The target was a DUF3006 domain-containing protein from Gemmiger, possibly a single domain of it: MLCSVDRITPRTVYLEDEEGRTLTVAPDQLAPGVAEGDLVRQESDNLWHTDPAATEARRARIRARLDRLNRKEP

The starting binder was an antibody Fv, numbered sequentially along each chain: VH: EVQLQQSGAELVKPGASVKLSCTASGFDLELYALHWVKQRPEQGLEWIGRINAFLDLTRYDPKFQGKATITADTSSNSAYLQVSSLTSEDTAVYYCARGNRKISVMDYWGQGTSVTVSS VL: DIQMTQTTSSLSASLGDRVTISCRASQDIDGVLNWYQQKPDGTVKLLIYYTDNLDSGVPSRFSGSGSGTDYSLTISNLEQEDVATYFCQQQESRPFTFGGGTKLEIK

Folding the sequences together gives this model.
């Protein structure tokens, strides 16, 4: 189940599922490096890890658009 | 260096709309939540809402639903706040602020844009 | 909505003084309270996040404390550059709400 990280507070991490429903987890249930705005999935270690394929696909799409704009030369 | 540069002051008539901009440098705006905050002297500071462009998600204080529209253009590393059906109550300074990705607090603020609604 | 109250709207103190600014929430916010400084030119900076964590570059003379509904910002050894308006803000529940501000002046 894919979720996004809505926000991180000292005692509570707010996740949202694909239907927009809120799930709350403790901060120690996030794998190291997970941040607000990340796409995450709970793995066999019971921690929520960034989904690297989904994350990179979105970042790569954004980077490609910026590169096309920057290649405009006089 | 992280900066948020906001558009210049606006003098507008009641009933019109205004669109304010906030341009990020030193970070990729798409990856961070960007908040908008309204400041009136008698009403204090009011959180308007937040956009996360990477997730294509926008959240509003219900008081601003339908009044304010928050958008982003990742190609220009910019976010926008449109305020519609302007009245004297919309006269304020409007700030954009970045949400820190690790702790979610508004860690960097733009300089503010003054909007004056005058007949 | 969670209402944030700063009962002192303005405060005058001398250089070197210790001042305390209070902030009260209408319900328990579990320490999810931030402090911002707004300089007279309108510049806003984060000072303290989540009750007592100083933001990077903030002088150690600033400190925060509190729990539940009652929070405070303390400025020790007051300096001229501390002339500003100080706002508390809760981030426990949307909409994220601010106190009315406390304007600090040096007499």
């Amino acid at each position: 189940m894919l979720c996004s990280v809505d926000r991180i507070t000292p005692r509570t991490v707010y996740l949202e599922d694909e239907e927009g429903r809120t799930l709350t987890v403790a901060p120690d249930q996030l794998a190291p490096g997970v941040a607000e705005g990340d796409l995450v999935r709970q793995e066999s270690d019971n921690l929520w890890h960034t989904d690297p394929a989904a994350t990179e696909a979105r970042r790569a799409r954004i980077r490609a658009r910026l590169d096309r704009l920057n290649r405009k030369e006089p | 260096e992280v900066q948020l540069q906001q558009s210049g002051a606006e003098l507008v008539k009641p009933g019109a709309s205004v669109k304010l901009s906030c341009t990020a440098s030193g970070f990729d705006l798409e990856l961070y939540a960007l908040h908008w905050v309204k400041q009136r002297p008698e009403q204090g500071l009011e959180w308007i809402g937040r956009i996360n462009a990477f997730l294509d998600l926008t959240r509003y204080d219900p008081k601003f639903q339908g009044k304010a529209t928050i958008t982003a253009d990742t190609s220009s590393n910019s976010a926008y706040l449109q305020v519609s059906s302007l009245t004297s109550e919309d006269t304020a300074v409007y700030y954009c602020a970045r949400g820190n990705r690790k702790i979610s607090v508004m860690d960097y603020w733009g300089q503010g844009t003054s909007v004056t609604v005058s007949s | 909505d969670i209402q944030m109250t700063q009962t002192t709207s303005s405060l005058s103190a001398s250089l070197g003084d210790r001042v305390t600014i209070s902030c009260r929430a209408s319900q328990d916010i579990d320490g999810v309270l931030n402090w911002y400084q707004q300089k007279p030119d309108g510049t806003v900076k984060l000072l303290i996040y989540y009750t007592d964590n100083l933001d990077s570059g903030v002088p150690s003379r600033f400190s925060g404390s509190g729990s539940g509904t009652d929070y405070s910002l303390t400025i020790s050894n007051l300096e001229q550059e501390d002339v500003a308006t100080y706002f508390c803000q809760q981030q426990e529940s949307r909409p994220f709400t601010f106190g009315g501000g406390t304007k600090l002046e040096i007499k």

The target site combined strands and loops, bearing acidic D6, E16 and E36 and basic R7 and R11, with an arginine-rich helical stretch from R58 to N70. All structures and outcomes here were model predictions, and experiments might show different effects on binding.

Heavy-chain L31→K, in CDR-H1, ranked level with the starting design. Both side chains only grazed target E36 and R59, and the lysine formed no salt bridge.

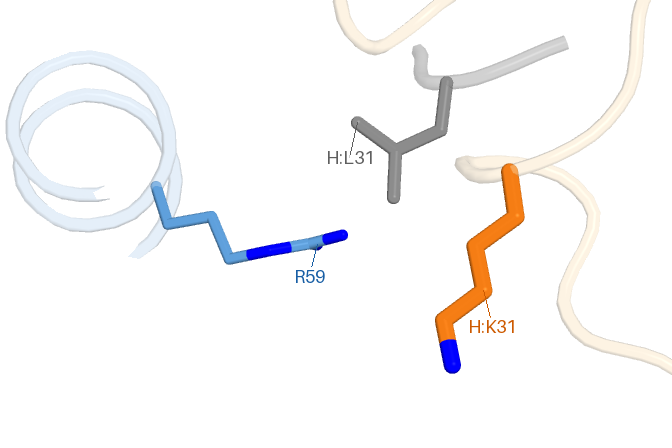
Heavy-chain L31→K near target R59, with the old side chain in gray, the new in orange and target residues in blue. Each close-up shows one of several predicted models, with close polar atoms joined by dashes; the text follows the consensus of the predictions, so the two can differ.

Heavy-chain S104→R, in CDR-H3, was predicted to diminish binding sharply. The serine had rested against target R7 and hydrogen-bonded to the backbone of I8, whereas the variant could not be placed confidently on the target. Arginine was probably too large for this close approach.

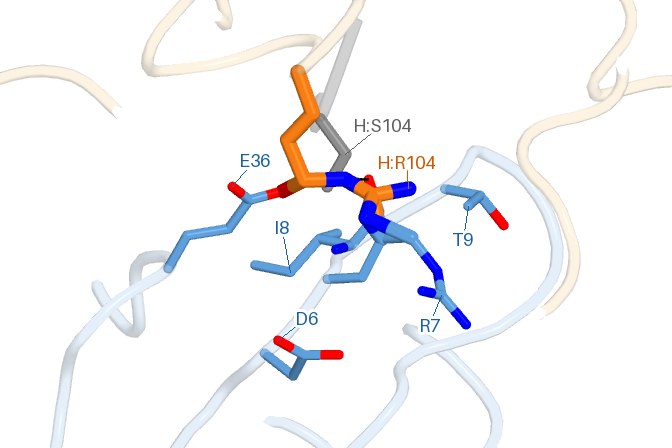
Heavy-chain S104→R with target D6, R7, I8, T9 and E36.

Heavy-chain F54→I, in CDR-H2, ranked lower than the start. The phenylalanine had packed against target L39, T55 and R58, with its backbone hydrogen-bonded to R58. Isoleucine merely brushed G37 and R58, so a branched hydrophobic side chain did not reproduce those contacts.

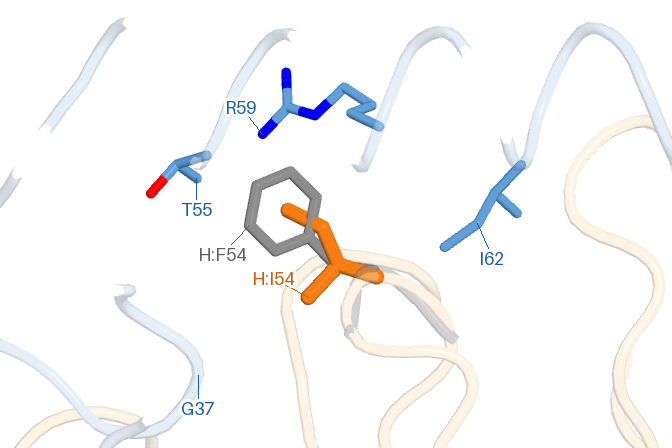
Heavy-chain F54→I with target G37, T55, R59 and I62, the old binder laid onto the new pose.

Light-chain S93→T, in CDR-L3, was expected to make little difference. Both residues lay at the fringe of target R7, where the extra methyl group added no packing.

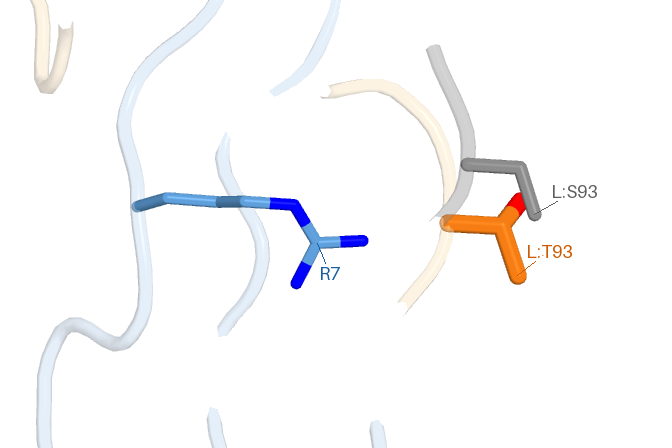
Light-chain S93→T beside target R7.

Heavy-chain S104→M ranked far below the starting design. As with arginine, no reliable pose emerged to replace the serine's fit against target R7 and I8. Methionine is uncharged, which suggested that bulk or the missing hydroxyl was the shared problem.

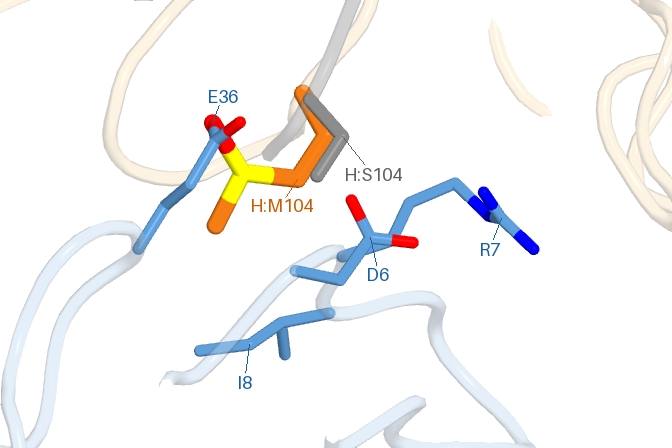
Heavy-chain S104→M with target D6, R7, I8 and E36.

Heavy-chain R59→S in CDR-H2 and light-chain D30→S in CDR-L1 were together expected to hurt binding. Heavy-chain position 59 lost its salt bridge to target E16 and kept no stable contact, while light-chain position 30 still touched target R11 but no longer paired with its charge. Heavy-chain E30 gained a salt bridge to target R63, though light-chain R94 lost one to E16. The broken charge pairs plausibly explained the decline, but neither replacement was tested alone.

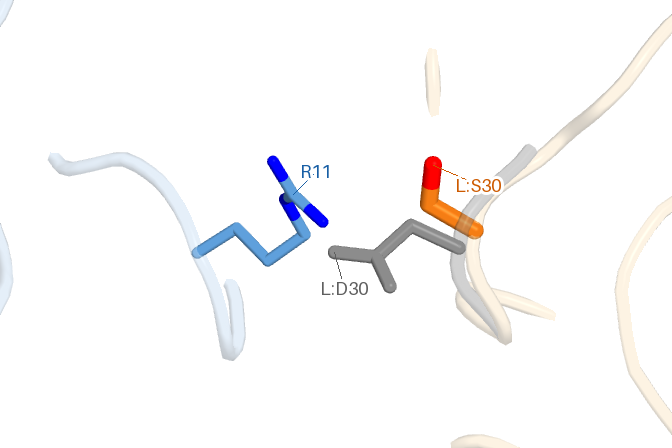
Light-chain D30→S beside target R11.

Light-chain Q91→F, in CDR-L3, left the ranking essentially unchanged. Glutamine had skimmed target R7 and T9, while phenylalanine packed against R7 and hydrogen-bonded to it through the backbone. The closer contact brought no evident benefit, and the starting design remained the reference.

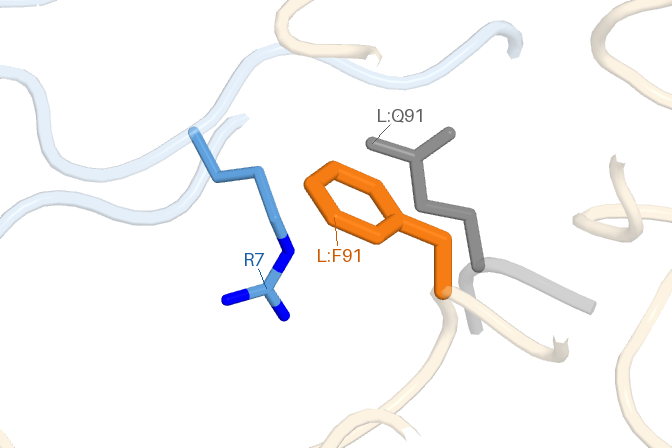
Light-chain Q91→F beside target R7.

Light-chain R94→Y, also in CDR-L3, was predicted to boost binding and gave the best design so far. The arginine had formed salt bridges with target D6 and E16, but placed its positive charge near R7. Tyrosine hydrogen-bonded to D6 and packed against both D6 and R7, while heavy-chain R59 picked up a salt bridge to D6. A neutral ring with a hydroxyl probably suited this mixed-charge patch by engaging the acid without repelling its basic neighbour.

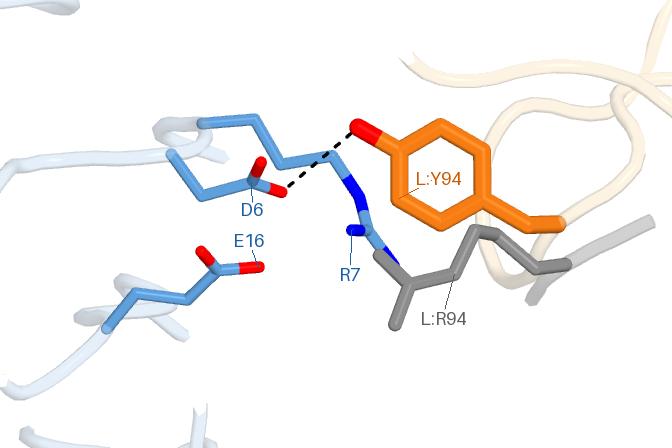
Light-chain R94→Y with target D6, R7 and E16.

Heavy-chain L55→E in CDR-H2, combined with heavy-chain K102→Y in CDR-H3, ranked far below the Y94 design. The leucine had packed against target S4, G37 and L39 and made a backbone hydrogen bond to R58, whereas the lysine had hardly reached I8. The variant's placement was uncertain. Burying a carboxylate on the leucine's largely nonpolar patch could have been costly, although the tyrosine might also have contributed.

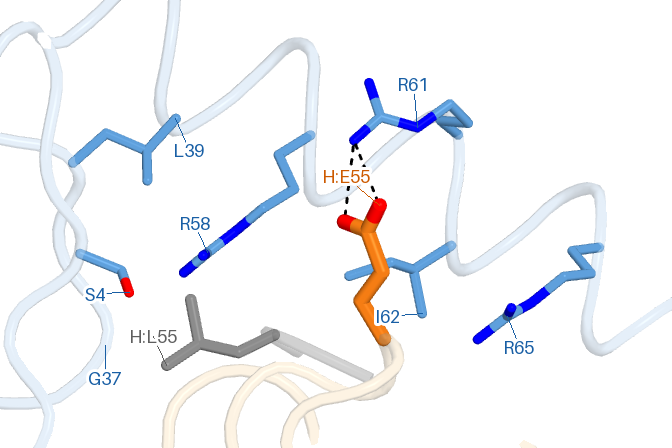
Heavy-chain L55→E with target S4, G37, L39, R58, R61, I62 and R65.

Heavy-chain L31→Q and A33→N, both in CDR-H1, were expected to hurt binding badly. The original residues had made only glancing contacts around target E36. Now Q31 packed against target I62, and N33 lay against E36 and hydrogen-bonded to the backbone of D6. Heavy-chain D28 and E30 gained salt bridges to the helix, but heavy-chain R50 lost its bonds to target E36 and the D6 backbone. Asparagine may have displaced R50 from these partners, though the two replacements could not be separated.

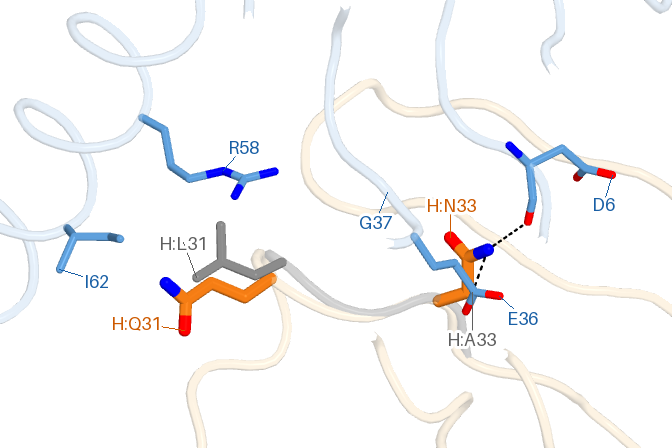
Heavy-chain L31→Q and A33→N with target D6, E36, G37, R58 and I62, the old binder laid onto the new pose.

Light-chain S93→D ranked much lower than the best design so far. Aspartate, like serine, made only marginal contact with target R7, and the contacts did not explain the drop.

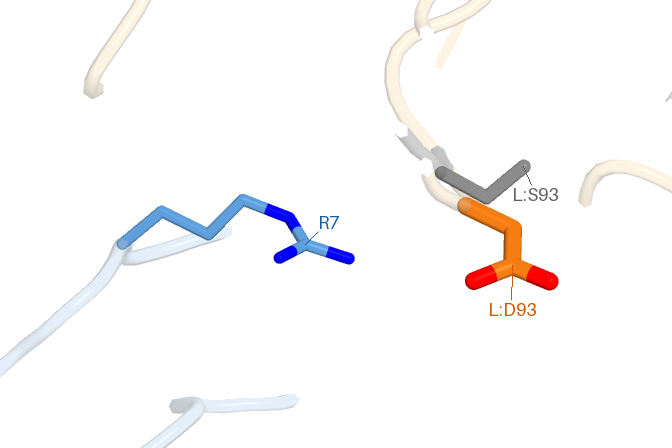
Light-chain S93→D beside target R7.

Heavy-chain F54→G was expected to help and was carried forward with light-chain Y94. The ring's packing against target L39, T55, R58 and R59 gave way to faint contact with the helix, and heavy-chain L55 lost touch with target S4. In exchange, heavy-chain E30 packed against target R59 and formed a salt bridge with R63, while heavy-chain D56 met target I62. Glycine may have supplied room or backbone flexibility that let its neighbours settle against the helix, which the bulky isoleucine would not have offered.

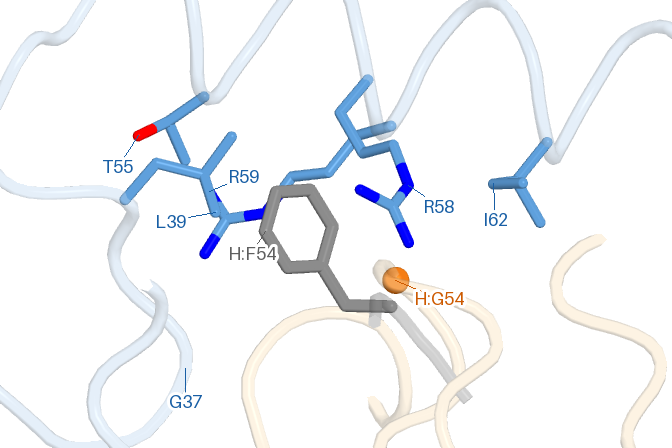
Heavy-chain F54→G with target G37, L39, T55, R58, R59 and I62.

Heavy-chain R50→L, in CDR-H2, was predicted to diminish binding severely relative to the G54 design. The arginine had made salt bridges to target D6 and E36, and with leucine no dependable pose was found. A shorter, nonpolar side chain presumably left these acids without an important partner.

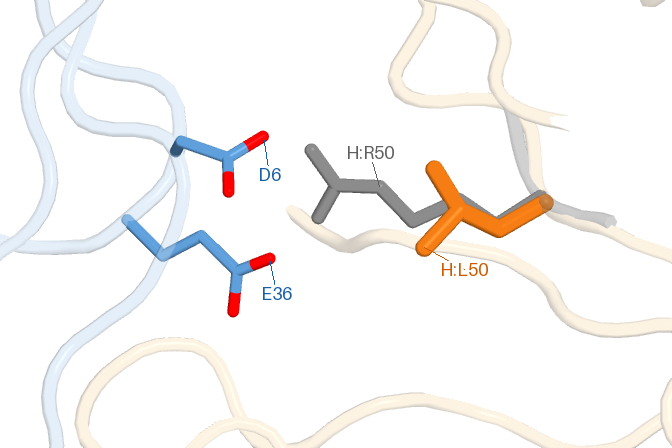
Heavy-chain R50→L with target D6 and E36, the variant laid onto the earlier design's pose.

Light-chain S93→D, retried with heavy-chain G54 in place, ranked about even with the best design so far and was not kept. Contact with target R7 was again minimal before and after. The earlier penalty may therefore have depended on the background or reflected variability in the predictions.

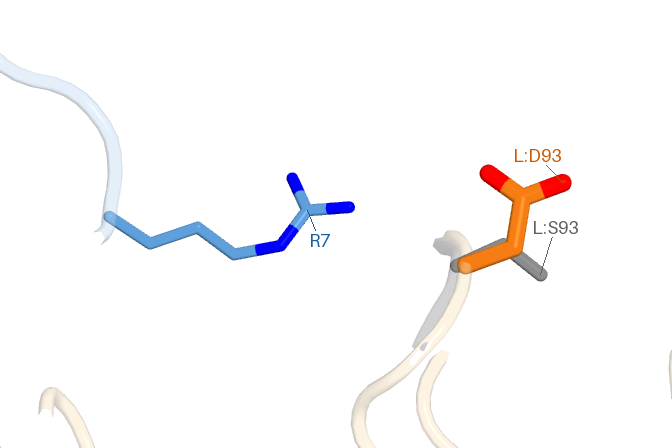
Light-chain S93→D near target R7.

Heavy-chain L31→P together with light-chain Y50→H, in CDR-L2, ranked higher than the G54 design, and both were retained. Proline stayed peripheral, adding a light touch on target G37 to those on E36 and R59. Histidine kept the tyrosine's packing against target P10 but lost the contact with T9 and the hydrogen bond to the I8 backbone. Heavy-chain R59 lost its salt bridge to target D6. Light-chain E92 gained a hydrogen bond to target Y14, but this had also appeared in variants that did not improve. Proline might have stiffened CDR-H1, yet the contacts offered no clear explanation, and neither replacement could be credited alone.

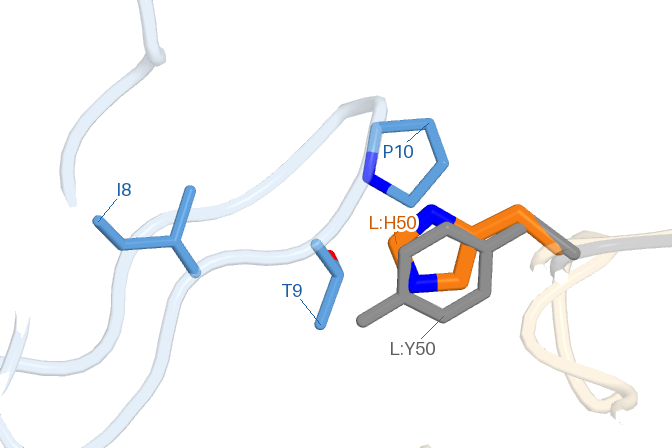
Light-chain Y50→H with target I8, T9 and P10.

Light-chain Y94→T was expected to hurt binding relative to the best design so far. Threonine scarcely reached target R7 and lost the tyrosine's packing and its hydrogen bond to D6. A restored salt bridge from heavy-chain R59 to target D6 did not compensate. Tyrosine's advantage over arginine thus seemed to involve its reach and ring as well as its neutrality.

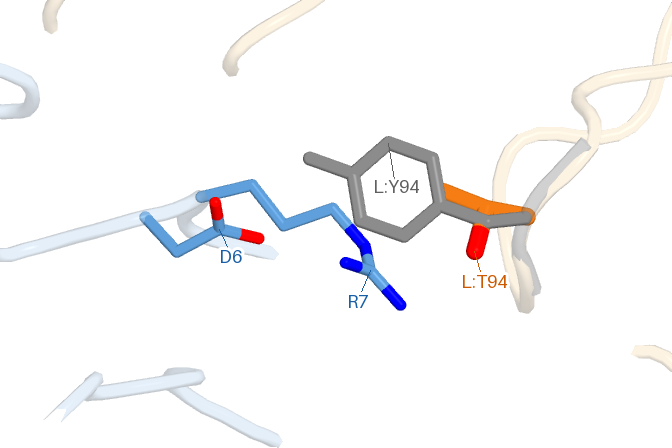
Light-chain Y94→T with target D6 and R7.

The best design overall carried heavy-chain L31→P and F54→G with light-chain Y50→H and R94→Y. It ranked far higher than the start and had a confidently predicted interface.

Its sequence was: VH: EVQLQQSGAELVKPGASVKLSCTASGFDLEPYALHWVKQRPEQGLEWIGRINAGLDLTRYDPKFQGKATITADTSSNSAYLQVSSLTSEDTAVYYCARGNRKISVMDYWGQGTSVTVSS VL: DIQMTQTTSSLSASLGDRVTISCRASQDIDGVLNWYQQKPDGTVKLLIYHTDNLDSGVPSRFSGSGSGTDYSLTISNLEQEDVATYFCQQQESYPFTFGGGTKLEIK

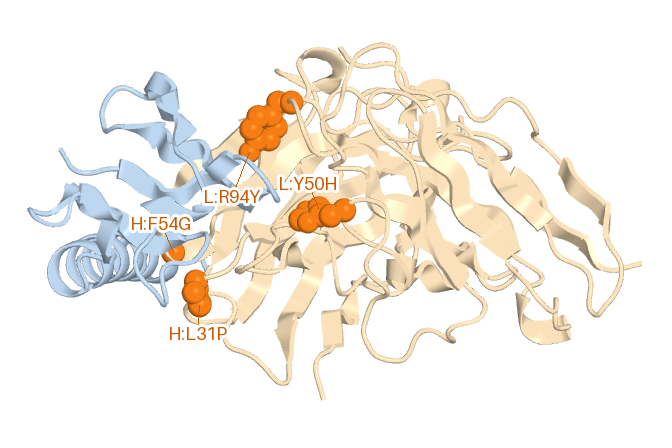
The whole final complex, with the target in pale blue, the binder in pale orange and side chains differing from the start as orange spheres.

Overall, the predictions favored a close fit around target D6, R7 and I8: a basic arginine at heavy-chain 50, a small serine with its hydroxyl at heavy-chain 104, and tyrosine at light-chain 94, with light-chain F96 also packing against R7. Along the helix they favored glycine at heavy-chain 54, with acidic heavy-chain E30 and D56 pairing with target R63 and R65. The final model also kept heavy-chain R101 against target E36 and D38, though that position was never varied.

Evidence from paired replacements supported, less firmly, a hydrophobic heavy-chain L55 against target L39, a small heavy-chain A33, and the charge pairs of heavy-chain R59 with target E16 and light-chain D30 with target R11. Heavy-chain P31 and light-chain H50 were favored only as a pair. The predictions argued against long side chains at heavy-chain 104, loss of the charge at heavy-chain 50, isoleucine at heavy-chain 54, and arginine or threonine in place of light-chain Y94, while aspartate at light-chain 93 was neutral at best.